# Side-chain swaps in a minibinder against a DUF4288 protein

The target is a bacterial DUF4288 domain-containing protein.

Target sequence: MNSYSVRCIFEVPKEHSNKSAFLYEERITIWRAKDIDEAIDKAAEEAEIYADSNSLSYTGLAQAYWMFTKTDLDGVEVFSLMRESGLKTDDYLDAFFSTGNERQKGMDLPEPL

Starting binder sequence: KLRIWMRAIVDKDTKEIALQFFEEALEELGLGGIPIDIEEIIKKNIKKIYKKKGYDIVIYAEELGEDKYKIIVEIEEN

Computed backbone of the complex, before any changes:
């Protein structure tokens, strides 16, 4: 078992502020898992529950990182960041979370037809 | 106009991990070097205010009980 941190990105509905900005939440959770794929699956499943419970929309993005320092934390939020942006979801994700060095779910594009 | 709110719920087990994420987020924003002394903020129950590179940065804690605290960093373009 290893420790992984997983970043999930959410849309925060802003019905009263529909003019100029979108609101997003970046949320970091920590997981015990056998590998990075299991960590992503656990975090993405929890992200759907979290989104439903908080009236958010989960973007489907999950980016996992292997933790050098192990911890007993499992299924725990350790950090959250909310950011206003003029970018719609796909552009927002590309601008801030497209690096190529992480394992992720929800950023895999459909294969071209 | 940039507005960012960061938070972490910290205890003795999560404090150092949360600090690493705060520091990484500040570095990505070009605001590296702003000190986050979680123990000072908690023990003195103070609000720290910084101005750097055209941003106002406010750091404070809210007590949650049972030696848990919510650490909040607010960043706004001035």

All structures and effects on binding described here are computed predictions, not measurements.

## Round 1: I4K

The swap I4K falls in the binder's first strand, where isoleucine rests against target L81 and R83. It is predicted to be very harmful, and the starting design is kept. Lysine still reaches target R83 but loses L81. The likely cost is giving up a hydrophobic contact while placing a positive charge beside an arginine.

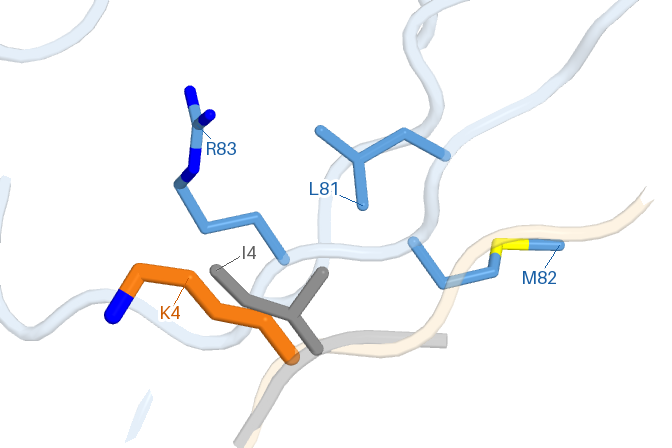
I4K is shown with target L81, M82 and R83, with the old side chain in gray, the new one in orange and target residues in blue. The close-ups each come from a single predicted structure, whose polar contacts are dashed; the text goes by what most predictions agree on, which may be fewer bonds.

## Round 2: D13E, A18S, I38A, K51E

Binder D13, in a loop, grazes target L73, and A18, in the first helix, grazes target V78. Binder I38 (second helix) and K51 (second strand) have no lasting contact with the target. Together the swaps are predicted to be very harmful and are dropped. The variant cannot be placed reliably on the target, so no single swap can be blamed.

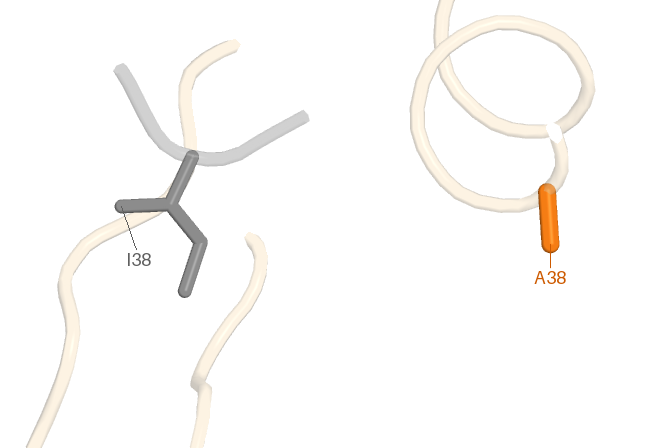
I38A is overlaid on the earlier design's pose, with no target residue near enough to draw.

## Round 3: M6I, R7D, A8T, F21Y

In the binder's first strand, M6 lies against target F79 and L81, while binder A8 brushes target V78 and F79. Binder R7 forms salt bridges with target E25 and E77, hydrogen-bonds to Y50 and pairs backbones with S80. On the first helix, binder F21 covers target I28, V78 and F79.

The set is predicted to be severely harmful and is discarded. No dependable bound arrangement emerges. An aspartate facing two target glutamates is a plausible cause, though it is not tested alone.

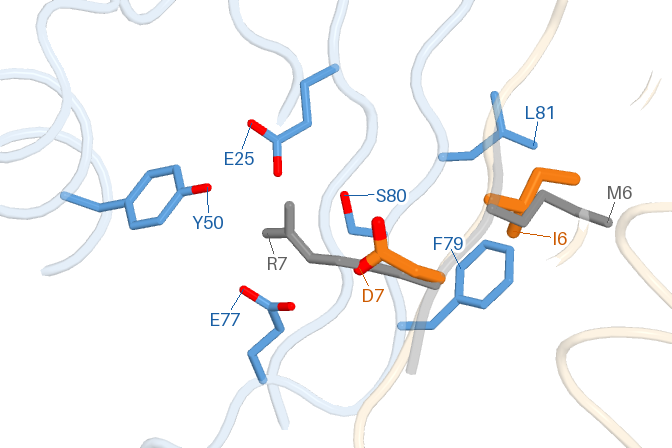
R7D and M6I are overlaid on the earlier design's pose beside target E25, Y50, E77, F79, S80 and L81.

## Round 4: K1Y, R3Q, F21L, F22I

At the binder's N-terminus, K1 skims target E84, which binder R3 holds through backbone pairing, packing and a salt bridge. In the first helix, F21 meets target I28, V78 and F79, and binder F22 also meets F79. The combination is predicted to be harmful and is not kept.

Binder Y1 makes no steady contact, Q3 and I22 make only faint ones, and L21 and I17 both lose target V78. Binder I9 gains a backbone hydrogen bond to that valine, apparently too little to offset the losses on both strand and helix.

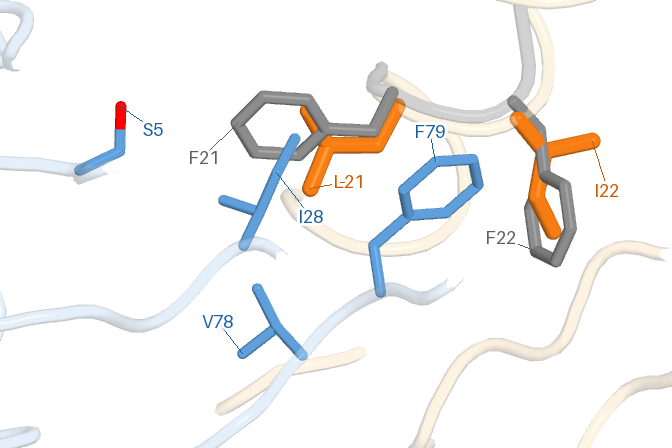
F21L and F22I are shown with target S5, I28, V78 and F79.

## Round 5: F21L

Here F21L alone replaces the ring that sits on target I28, V78 and F79. This is predicted to be harmful, so phenylalanine stays. Leucine retains target I28 and F79 but not V78, suggesting that it fits this hydrophobic patch less well than a flat phenyl ring.

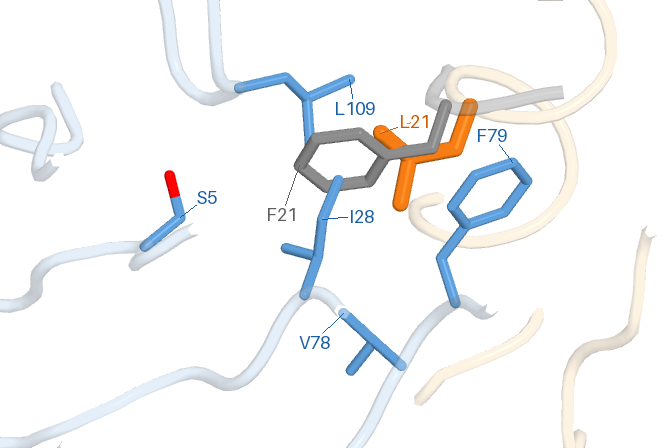
F21L is shown with target S5, I28, V78, F79 and L109.

## Round 6: R3W, I4L, R7K, A8Q

All four swaps lie in the binder's first strand. There R3 engages target E84, I4 contacts target L81 and R83, R7 links to target E25, E77, Y50 and S80, and A8 skims target V78 and F79. The set is predicted to be very harmful and is rejected. The binder's placement becomes uncertain. Disrupted strand pairing is one possibility, but there are no contacts to confirm it.

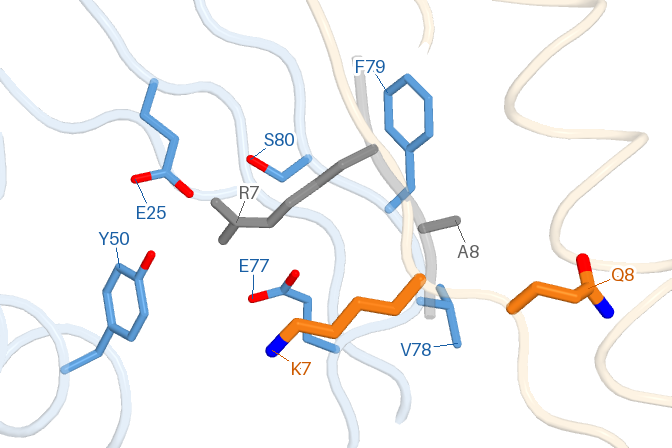
R7K and A8Q are overlaid on the earlier design's pose near target E25, Y50 and E77 through S80.

## Round 7: F21I

Isoleucine replaces binder F21 over target I28, V78 and F79. The swap is predicted to be very harmful and is dropped. The new side chain misses target V78, and binder R3 loses its salt bridge and packing with target E84. A β-branched residue may suit both the helix and the patch less well than phenylalanine.

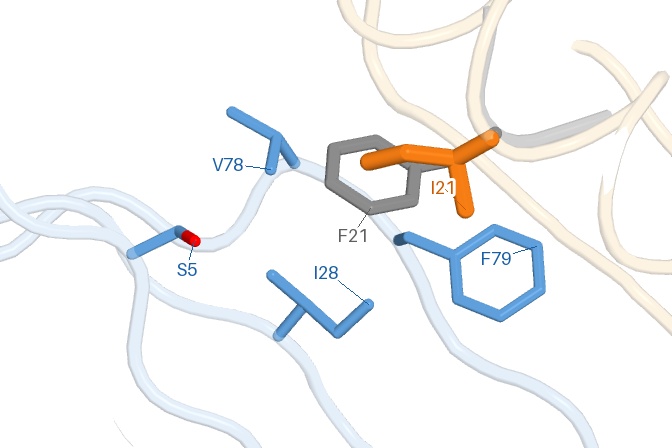
F21I is shown with target S5, I28, V78 and F79.

## Round 8: T14L

Binder T14, early in the first helix, leans on target L73. Changing it to leucine is predicted to be harmful, leaving the starting sequence as the best design so far. Leucine touches the same target residue, so the contacts do not explain the decline.

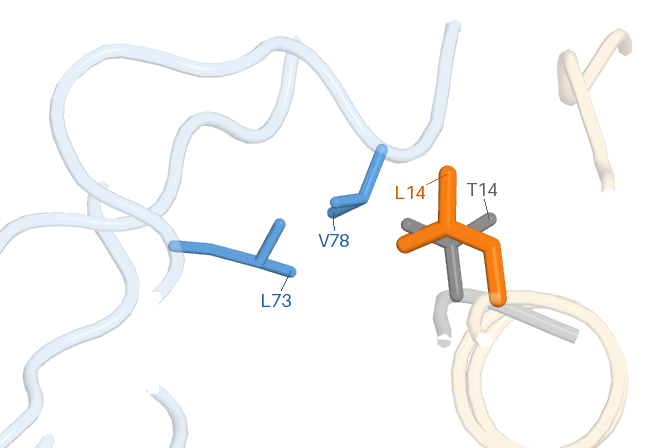
T14L is shown with target L73 and V78.

## Round 9: K1G

This swap removes the side chain of binder K1, which only brushes target E84. It is predicted to be helpful, and K1G is carried forward.

Glycine also touches target E84 lightly, but binder L2 now rests against that glutamate and binder R3 adds a hydrogen bond to it from its backbone. Binder R7 loses its bond to target Y50. A more flexible terminus may let the neighbouring residues settle closer to the target.

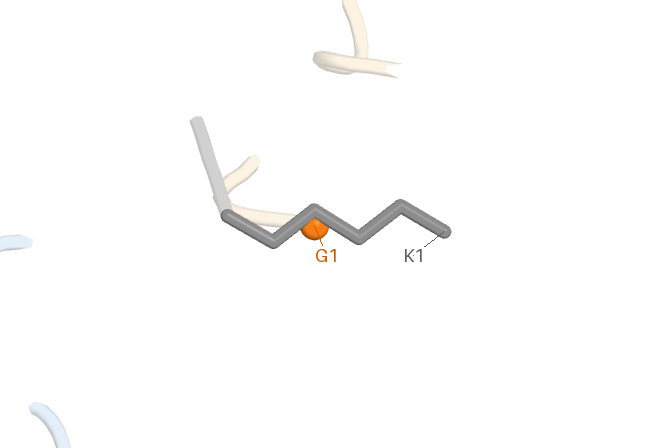
K1G is shown with no target residue close enough to draw.

## Round 10: A18S

On the K1G design, A18S adds a hydroxyl to a helix residue that grazes target V78. The change is predicted to be very harmful and is not kept. No reliable complex is modelled. The polar group may be poorly accommodated among the binder's present side chains, although no contacts are available to show this.

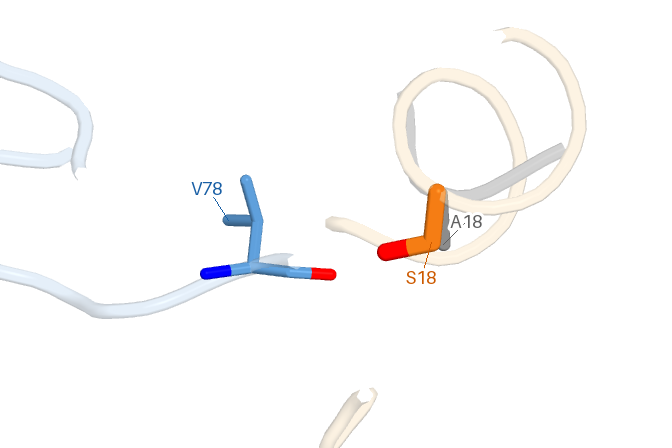
A18S is overlaid on the earlier design's pose next to target V78.

## Round 11: L29F

Binder L29, late in the first helix, makes only glancing contact with target R83. Phenylalanine here is predicted to be harmful, and leucine is retained.

The ring reaches target L81 and R83, and binder R7 regains target Y50. However, the recently gained contacts of binder L2 and R3 with target E84 disappear, as does one between binder W5 and target L23. The added bulk may displace the start of the binder's strand.

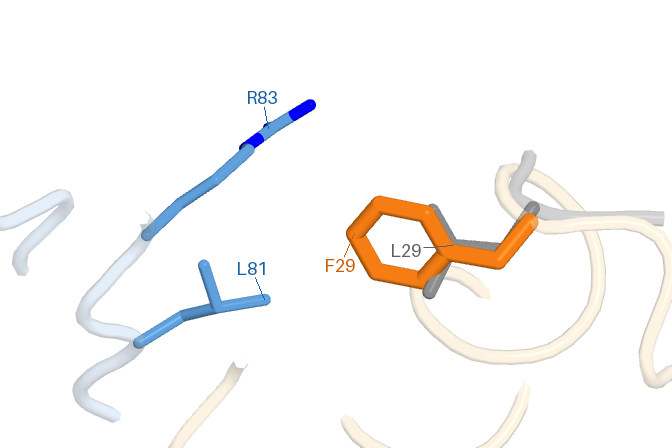
L29F is shown with target L81 and R83.

## Round 12: A18S, L19M, I38A, V58I

Of these binder positions, only A18 touches the target, lightly at V78. Binder L19 (first helix), I38 (second helix) and V58 (third strand) have no steady contact with it. The set is predicted to be helpful, and all four swaps join K1G in the best design so far.

Binder S18 hydrogen-bonds to the backbone of target V78, while the other three new residues stay off the interface. Binder A25 gains target F79, R7 recovers its bond to target Y50, and R3 loses its salt bridge to target E84.

A18S fares badly alone in round 10 and in a set containing I38A in round 2, so its effect seems to depend on context. L19M or V58I may adjust the binder's internal packing so that the hydroxyl finds a partner, but neither is isolated.

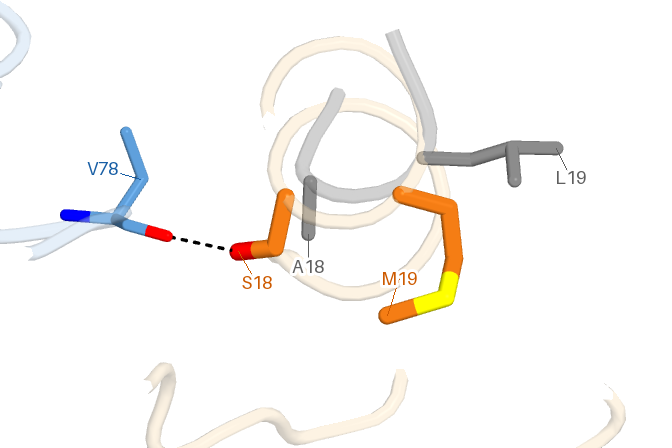
A18S and L19M are shown with target V78.

## Round 13: R3Y, W5Y, T14L, F21W

Binder R3 and W5 pair backbones with target E84 and M82, respectively, and also lie against them. Binder T14 contacts target L73 and V78, and binder F21 covers target I28, V78 and F79. Predicted to be very harmful, the set is discarded.

Binder L14 and W21 keep their partners, but Y3 loses its backbone pairing and Y5 retains only its backbone bond. Binder L2 and I17 also shed contacts, although A8 gains target F79. A loosened strand is a plausible cause, but the helix swaps may contribute.

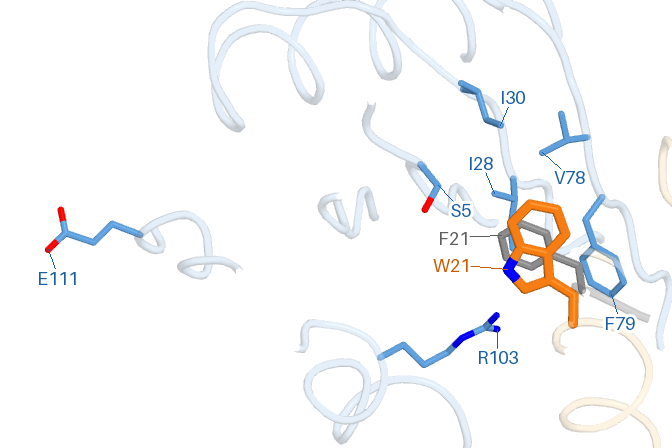
F21W is shown with target S5, I28, I30, V78, F79, R103 and E111.

## Round 14: E63Q

Binder E63, in the third strand, has no persistent target contact. Neutralizing it is predicted to be harmless, with no clear gain, and the swap is not carried forward. Glutamine also stays off the interface, which probably explains why this charge matters little.

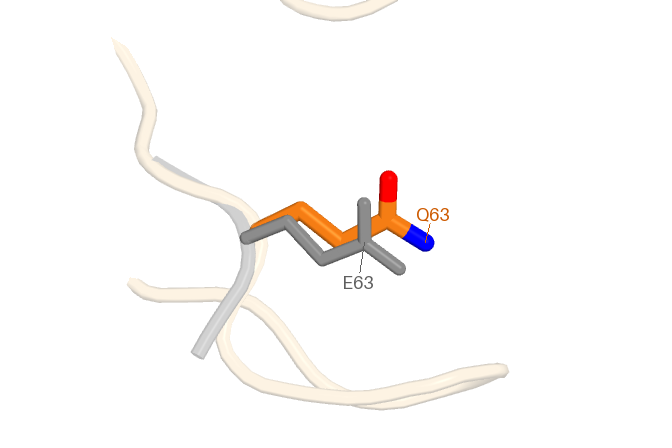
E63Q is shown with no target residue within drawing range.

## Round 15: M6I

Methionine at binder position 6 lies across target F79 and L81. Its replacement by isoleucine is predicted to be harmful and is dropped. Both contacts persist, and binder S18 adds packing against target V78, so the contacts offer no clear reason. The flexible, unbranched methionine may simply fit more closely.

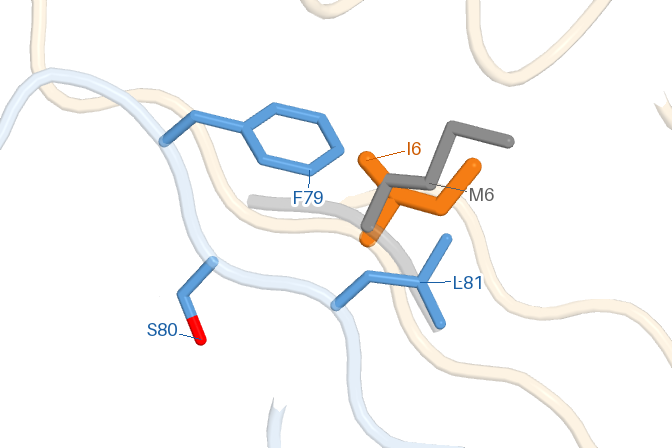
M6I is shown with target F79, S80 and L81.

## Round 16: F21I

F21I returns on the updated binder, whose phenylalanine still covers target I28, V78 and F79. It is predicted to be harmful and is again rejected. This time isoleucine reaches the same target residues as the ring, which suggests that shape matters beyond merely making contact.

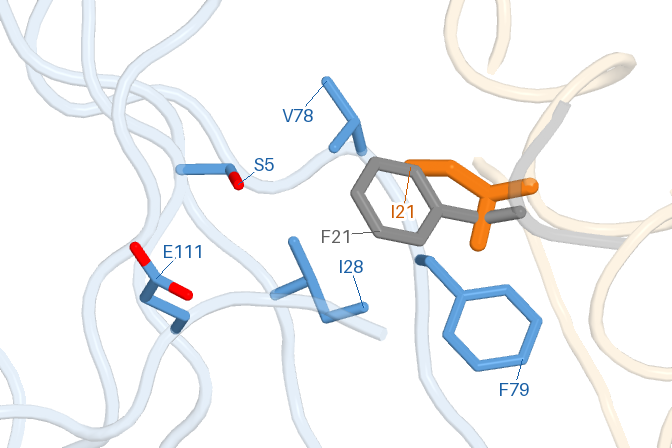
F21I is shown with target S5, I28, V78, F79 and E111.

## Round 17: I4S, T14I, I17L, F21M

Binder I4 sits against target L81 and R83. Along the first helix, T14 meets target L73 and V78, I17 meets target M67, T71 and V78, and F21 meets target I28, V78 and F79. The swaps are predicted to be severely harmful, and none is kept.

Binder S4 trades its packing for a hydrogen bond to the backbone of target M82, while binder I14 keeps its partners. Binder L17 leaves its site for target L109, and M21 exchanges target V78 for L109. Lost hydrophobic coverage at several places probably adds up.

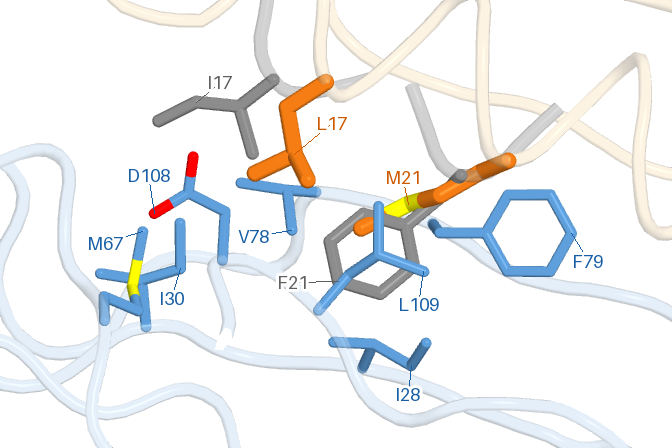
F21M and I17L are shown with target I28, I30, M67, V78, F79, D108 and L109.

## Round 18: L2R, A8Y, D13E, S18A

Binder L2 rests on target E84, and binder S18 bonds to the backbone of target V78. Binder A8 and D13 graze target V78 and L73, respectively. This combination is predicted to be very harmful and is set aside.

Binder R2 only skims target E84 despite their opposite charges, and Y8 makes faint contacts. Binder E13 gains packing with target L73, and binder A18 and I9 engage target V78. The serine's bond is gone, however, and binder R3 and I4 lose packing with target E84 and R83. These losses may outweigh the gains.

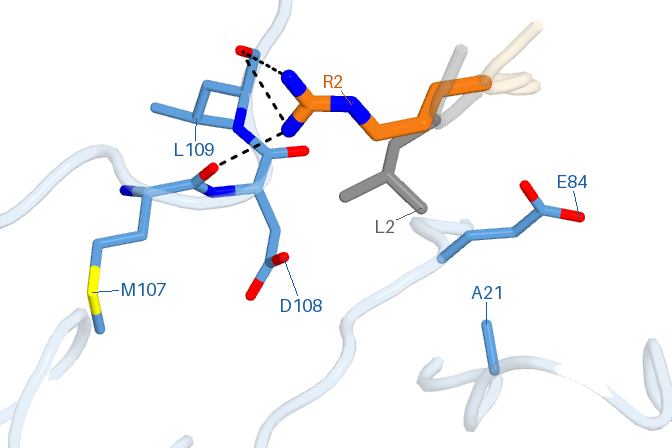
L2R is shown with target A21, E84, M107, D108 and L109.

## Round 19: I4S, A8P, Q20G, L29F

In the binder's first strand, I4 contacts target L81 and R83, and A8 brushes target V78. In its first helix, Q20 lies against target L113, and L29 skims target R83. The set is predicted to be harmful and is not adopted.

Binder S4 makes only light contacts and G20 no steady ones, while P8 reaches target F79 and F29 reaches target L81. Binder I9 gains target E77 and V78, and binder R7 trades a hydrogen bond to target Y50 for one to S80. Binder W5 and M6 lose target E84 and L81, respectively, so weaker strand packing is a plausible cause.

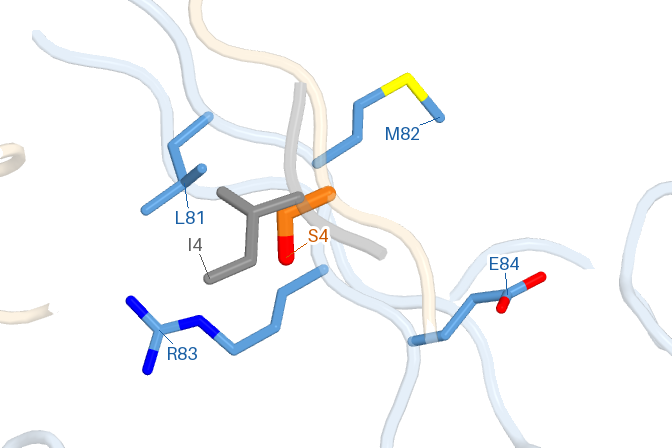
I4S is shown with target L81, M82, R83 and E84.

## The final design and what the target favors

The best design overall comes from round 12 and carries K1G, A18S, L19M, I38A and V58I. Its interface is confidently modelled and is predicted to be far better than that of the starting design.

Final binder sequence: GLRIWMRAIVDKDTKEISMQFFEEALEELGLGGIPIDAEEIIKKNIKKIYKKKGYDIIIYAEELGEDKYKIIVEIEEN

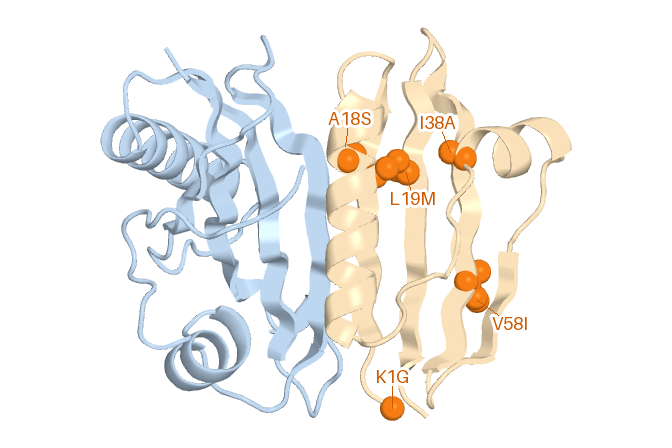
The final complex is shown with the target in pale blue, the binder in pale orange and the side chains that differ from the start as orange spheres.

The predictions favor a binder strand whose R3, W5 and R7 pair backbones with target E84, M82 and S80. Binder I4 and M6 supply hydrophobic side chains around target L81, and the arginine at position 7 complements target E25 and E77. Glycine is preferred to lysine at the N-terminus. Support for binder R3, W5 and R7 rests on their contacts and on combined swaps only.

On the binder's first helix, the predictions favor phenylalanine at position 21 over target I28, V78 and F79, with the hydrophobic I17, F22 and A25 alongside and a small threonine at 14. Serine at 18 is favored only together with L19M, I38A and V58I.

The predictions argue against lysine at binder position 4, isoleucine at 6, leucine at 14, leucine or isoleucine at 21, and phenylalanine at 29. Extra contacts elsewhere are not expected to compensate for loosening the binder's strand from target L81 through E84.